# Side-chain substitutions in a minibinder against a chemoreceptor zinc-binding domain

A helical surface that mixes aliphatic side chains with charged and amide groups asks two things of a binder: it must cover the nonpolar patches and leave the neighbouring polar groups either paired or solvated. The site considered here, on a chemoreceptor zinc-binding domain-containing protein from Thiotrichales, poses this problem. All structures and binding effects described are computed predictions, not measurements.

Target sequence: MPNKAFFLMRLNEHIQYLKKIEATLAGKEDFQGSSHYDCQLGQWLYGTGIQEVADLQNKQAQQIFNSLFEPHERFHLVTQQLLEKQSTLDKPSIQLAITEMHKLSQILSQQLLALDALAMAKEKNES

Starting 65-residue minibinder: MTSEEEEEALLSLETRELWRRFSESLDRVMDEAEESGGDYSDEKLDEMRSFVRDYLETRRELLQQ

The binder engages the site through two helices and a loop. Helix 1 lies against target Asn12, Ile15, Lys19 and Glu22, while helix 2 runs from target Lys4 and Leu8 across Leu113 to Gln106. Each trial modifies the parent sequence, meaning the best design so far, and is compared with it.

## 1. R49F

If R49F is made, predicted binding is much poorer, and the parent sequence is kept. Binder Arg49, in helix 2, rests against target Leu8, Leu113 and Met120 and forms a salt bridge with Asp116. Phenylalanine offers nonpolar surface but cannot pair with the carboxylate. That loss is a plausible cause, although the variant cannot be placed reliably on the target.

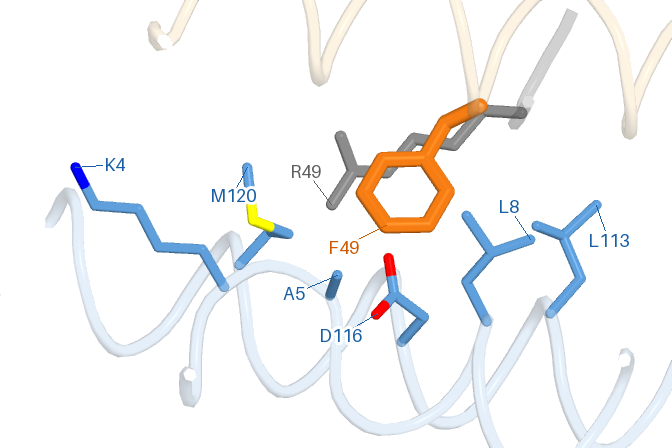
R49F is shown with the old side chain in gray, the new one in orange and target residues, including Leu8, Leu113, Asp116 and Met120, in blue. Here and below, any dashes link polar atoms that lie close in one sampled model; some don't hold up in repeat predictions, and the text doesn't count them.

## 2. R16Q/L45F

The modelled affinity of R16Q/L45F appears lower than that of the parent sequence. Binder Arg16 has no stable partner, and Gln16 only grazes target Gln95. In helix 2, Phe45 retains the leucine's contacts with target Ala5 and Leu8 but loses Lys4, while binder Met48 leaves target Met9. The effects of the two substitutions cannot be separated, and neither is kept.

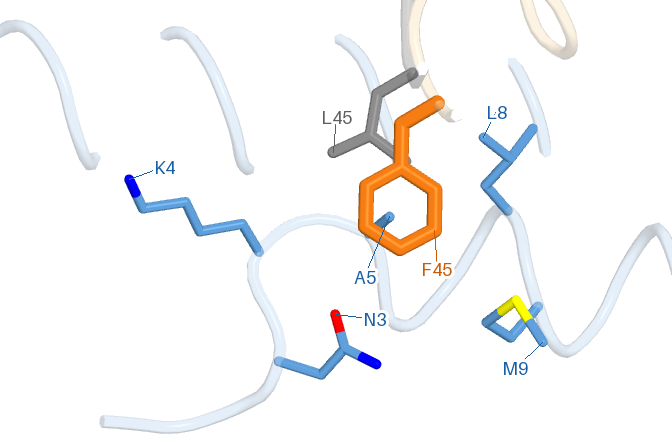
L45F is shown beside target Lys4, Ala5, Leu8 and Met9.

## 3. W19M/R49N

Relative to the parent sequence, W19M/R49N greatly weakens the predicted association and is discarded. Binder Trp19, in helix 1, contacts target Ile15, Leu18, Lys19 and His102, and both touches and hydrogen-bonds to Glu22. The variant gives up this ring along with the positive charge at position 49. No dependable binding geometry emerges, and either loss could be responsible.

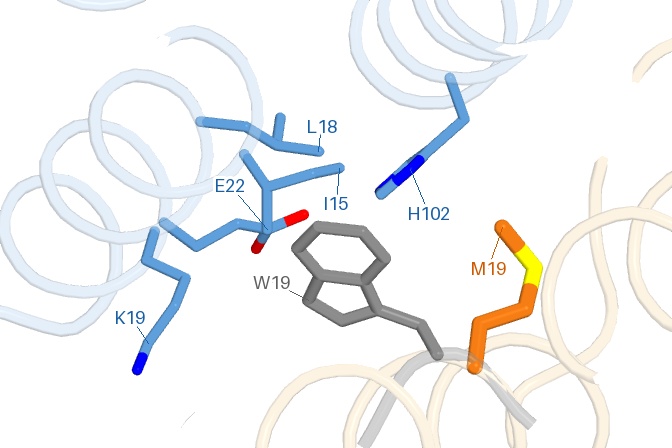
W19M is shown among target Ile15, Leu18, Lys19, Glu22 and His102.

## 4. R16H/L56E

In the computational screen, R16H/L56E is predicted to weaken binding sharply, so the parent sequence stands. Binder His16, like the arginine, makes no lasting contact. Binder Leu56 lies across target Gln106, Ser109 and Gln110, whereas Glu56 only hydrogen-bonds to Ser109. The hydrogen bonds from binder Trp19 to target Glu22 and from binder Arg59 to target Gln106 also disappear. Desolvating a carboxylate may cost more than its new bond repays, but L56E is not tested alone.

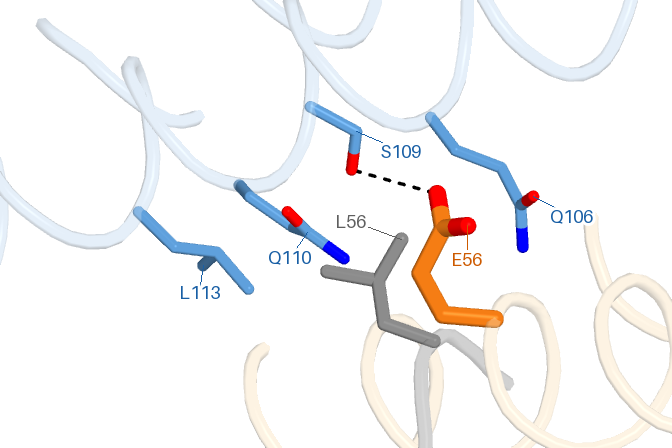
L56E is shown with target Gln106, Ser109, Gln110 and Leu113.

## 5. L56F

Assessed against the parent sequence, L56F is judged about equivalent in predicted binding and is not adopted. Binder Phe56 keeps target Gln106 and Ser109, loses Gln110 and reaches Ile15 and Ser105. Binder Tyr55 engages target His102, but binder Trp19 loses its contact with target Ile15 and its hydrogen bond to Glu22. The larger hydrophobe seems to be accommodated, with gains offsetting losses.

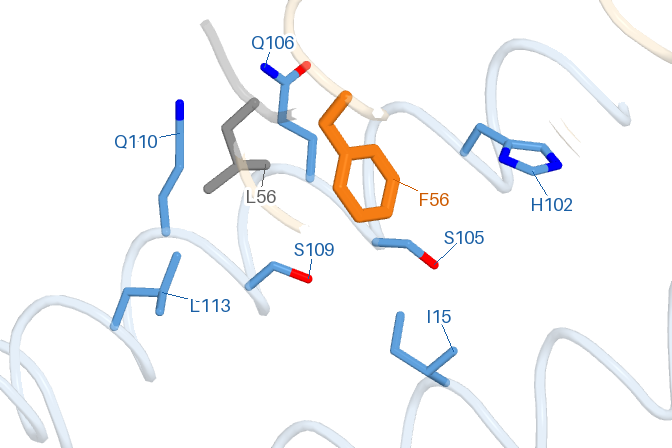
L56F is shown near target Ile15, Ser105, Gln106 and Ser109.

## 6. W19E

The modelled interaction of W19E loses a great deal of strength against the parent sequence, which is retained. The indole's broad packing vanishes, and binder Glu19 sits near the similarly charged target Glu22. Binder Leu26 also leaves target Ile15. Repulsion and lost nonpolar coverage probably outweigh the new contacts that form along helix 2.

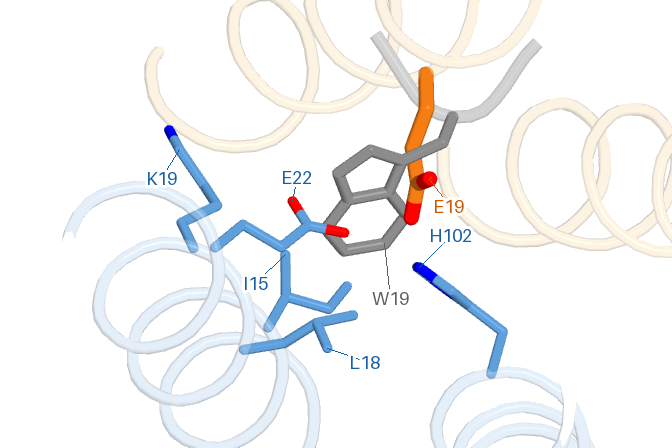
W19E is shown with target Ile15, Lys19, Glu22 and His102.

## 7. L45F/R49Q

If L45F/R49Q is made, binding is expected to be far poorer, and the pair is dropped. Binder Phe45 touches target Lys4 and Leu8, while Gln49 exchanges all the arginine's contacts, including its salt bridge, for target Phe7. The binder shifts, gaining contact with target Leu96 and Thr99 while losing some with Ile15 and Lys19. As with R49F, the missing charge is a likely factor, though L45F may contribute.

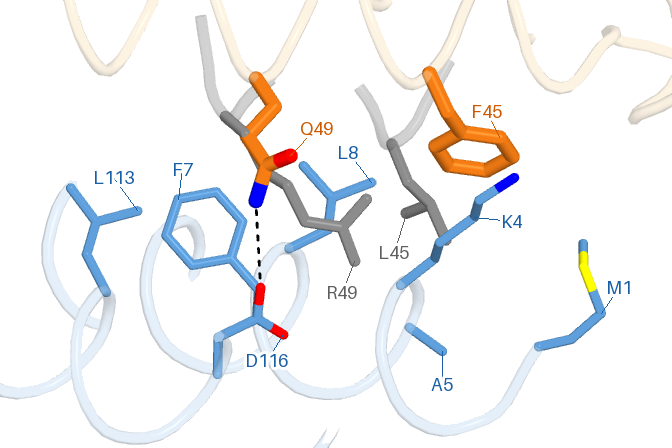
L45F/R49Q is shown with target Lys4, Phe7, Leu8 and Asp116.

## 8. F22A

The computed affinity of F22A seems lower than that of the parent sequence, so phenylalanine stays. Binder Phe22 leans on target Ile15, whereas alanine finds no consistent partner. Binder Arg16 gains a salt bridge to target Glu22, but binder Arg49 loses target Leu113. A methyl group is presumably too small to replace the ring's packing.

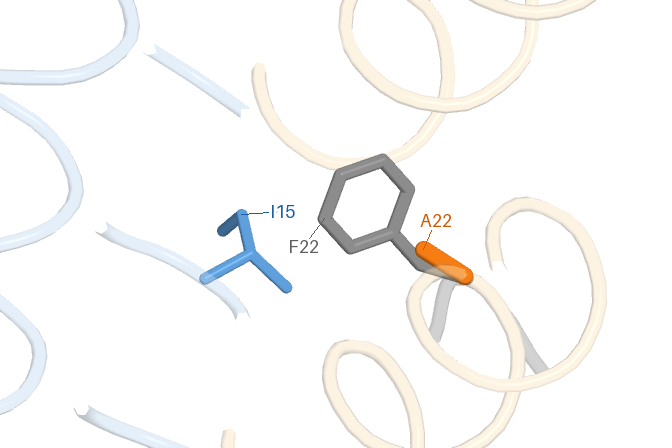
F22A is shown next to target Ile15.

## 9. M48Y

Relative to the parent sequence, M48Y leaves the predicted association essentially unaltered and is not carried forward. Binder Met48, in helix 2, contacts target Leu8 and Met9. Tyrosine keeps Leu8, trades Met9 for Leu11 and Asn12, and hydrogen-bonds to the latter. Binder Trp19 meanwhile loses its bond to target Glu22, so the exchanges may simply balance.

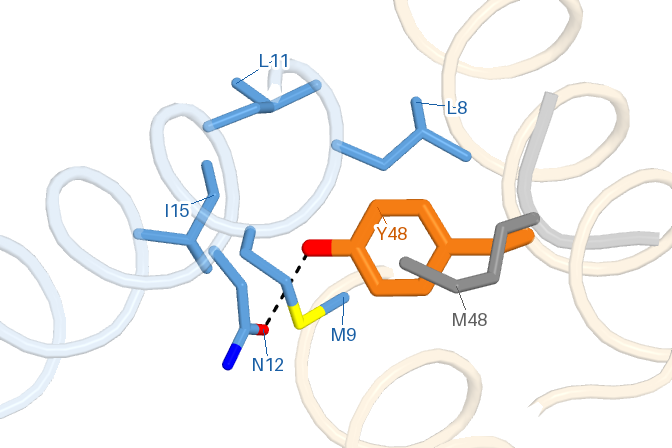
M48Y is shown with target Leu8, Met9, Leu11 and Asn12.

## 10. Y40F

In the screen, Y40F is predicted to leave binding about unchanged, and the parent sequence remains. Both rings at this binder loop position lie against target Ala5 and Met9, which suggests that the tyrosine hydroxyl adds little.

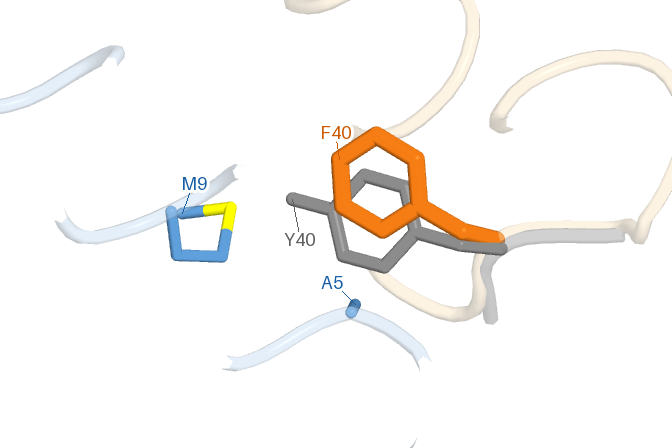
Y40F is shown beside target Ala5 and Met9.

## 11. L45R

Compared with the parent sequence, L45R is judged roughly equivalent in computed binding and is set aside. Binder Leu45 contacts target Lys4, Ala5 and Leu8. Arginine instead hydrogen-bonds to the target's Ala5 backbone and touches Phe6, with its charge close to that of Lys4. The new contacts may compensate for the repulsion and the lost packing.

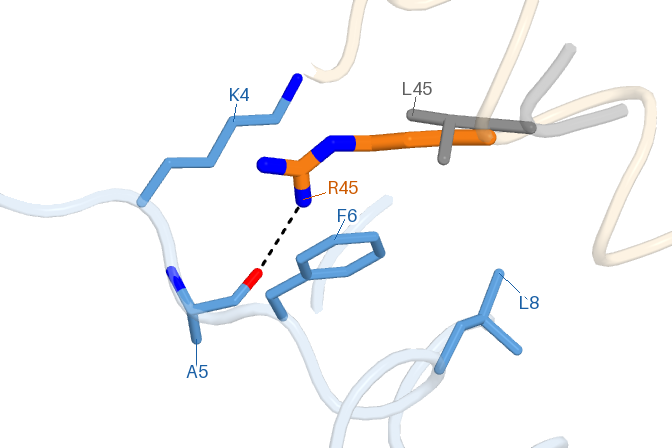
L45R is shown with target Lys4, Ala5, Phe6 and Leu8.

## 12. W19F

The predicted interaction of W19F gains strength, and this variant becomes the parent sequence. Binder Phe19 contacts the same target residues as tryptophan, without the hydrogen bond to Glu22. Binder Arg16 now pairs with that glutamate and lies against target Ile98, and binder Thr15 meets target His102. The smaller ring may let helix 1 settle more favorably while preserving nonpolar coverage.

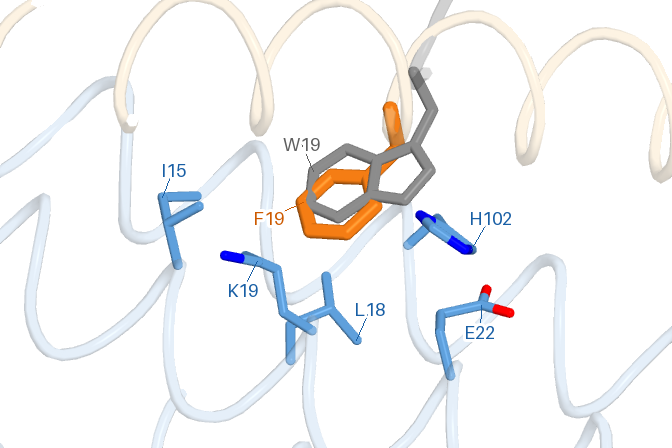
W19F is shown among target Ile15, Leu18, Lys19, Glu22 and His102.

## 13. E8Y/F19Y

If E8Y/F19Y is made, binding is expected to be poorer than that of the new parent sequence, which is kept. In helix 1, binder Glu8 only brushes target Gln95 and Leu96, whereas Tyr8 rests on Leu96. Binder Tyr19 hydrogen-bonds to the target backbone at Ile15 and Lys19 but loses Glu22, and binder Ser23 leaves target Lys19. The hydroxyl at position 19 may fit awkwardly, although the paired substitution leaves this uncertain.

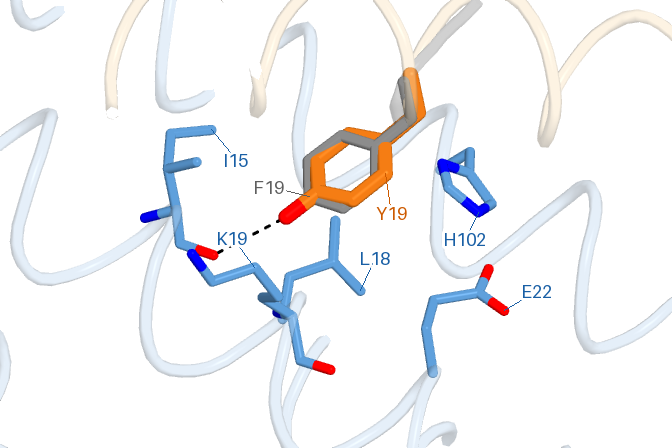
F19Y is shown with target Ile15, Leu18, Lys19, Glu22 and His102.

## 14. E8I/R59L

The modelled affinity of E8I/R59L appears higher, and both substitutions join W19F in the parent sequence. Binder Ile8 turns the glutamate's marginal contact with target Gln95 and Leu96 into packing. In helix 2, Leu59 stays against target Gln106 without the arginine's hydrogen bond. Binder Leu11 and Leu63 reach target Thr99 and Lys103, respectively, and binder Arg49 bonds to the backbone of target Lys4. Broader nonpolar contact plausibly explains the gain, but neither substitution can be credited alone.

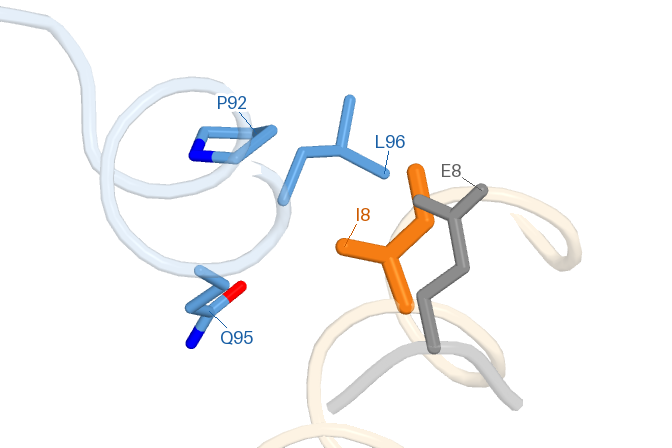
E8I is shown near target Pro92, Gln95 and Leu96.

## 15. M30F

Relative to the parent sequence, M30F does not appreciably alter the predicted association and is not retained. Binder Met30, in helix 1, touches target Met9 and Asn12, and phenylalanine adds Leu8. However, binder Tyr40 and Met48 lose target Met9, and binder Leu45 loses target Leu8. The ring appears to gain contact at its neighbours' expense.

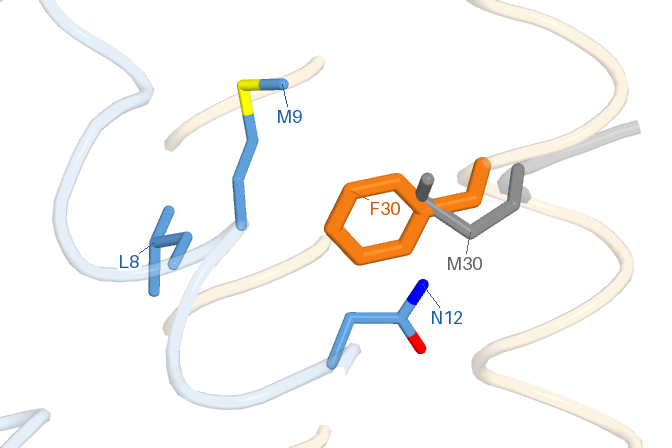
M30F is shown with target Leu8, Met9 and Asn12.

## 16. M30F/M48I

In the screen, M30F/M48I is predicted to leave binding about the same, so the parent sequence stands. Binder Phe30 contacts target Leu8 and Asn12, and binder Ile48 contacts only Leu8. Neither keeps the methionines' contact with target Met9, which binder Tyr40 also loses. Coverage of Met9 therefore seems dispensable in this arrangement.

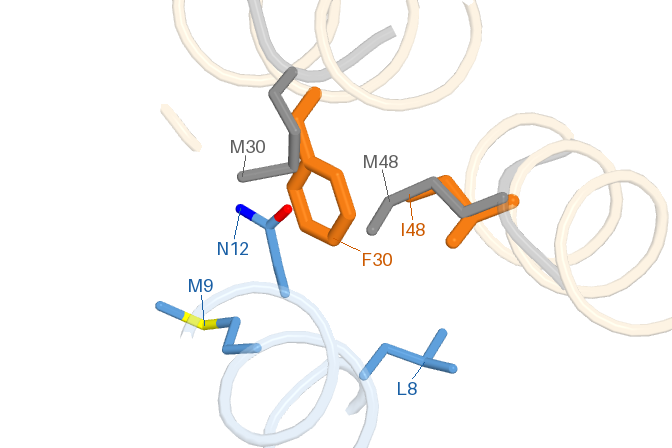
M30F/M48I is shown beside target Leu8, Met9 and Asn12.

## Final design and target preferences

The best design carries E8I/W19F/R59L. It is predicted to bind far better than the starting design, and its interface is modelled with confidence.

Final sequence: MTSEEEEIALLSLETRELFRRFSESLDRVMDEAEESGGDYSDEKLDEMRSFVRDYLETLRELLQQ

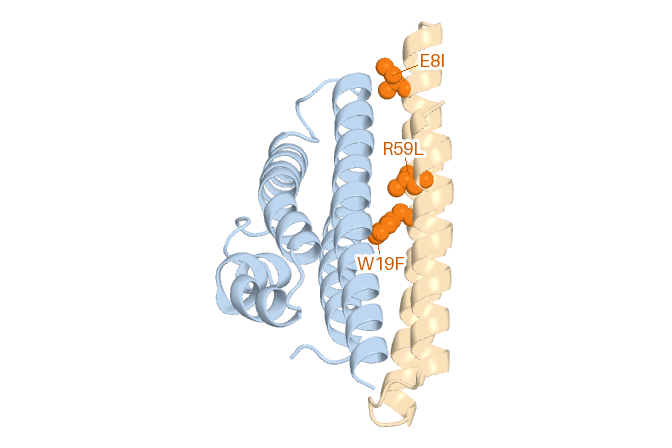
The final complex is shown with the target in pale blue, the binder in pale orange and the E8I/W19F/R59L side chains as orange spheres.

The predictions favor an interface anchored at binder positions 19 and 49. Phenylalanine is the best residue tried at 19, where it covers the target patch around Ile15 and Leu18, supported by the bulk of binder Phe22 and by binder Arg16 pairing with target Glu22. At 49, arginine combines nonpolar packing with a salt bridge to target Asp116, and every variant lacking it fares far worse. Position 56 accepts leucine or phenylalanine, and aliphatic side chains at 8 and 59 are favored as a pair.

Binder positions 30, 40, 45 and 48 each tolerate an alternative without predicted gain, and an added hydrogen bond is not by itself a sign of improvement. The predictions argue against replacing Arg49, truncating Phe22, or placing a carboxylate at 19. Less directly, because the evidence comes from paired substitutions, they also disfavor glutamate at 56 and tyrosine at 19.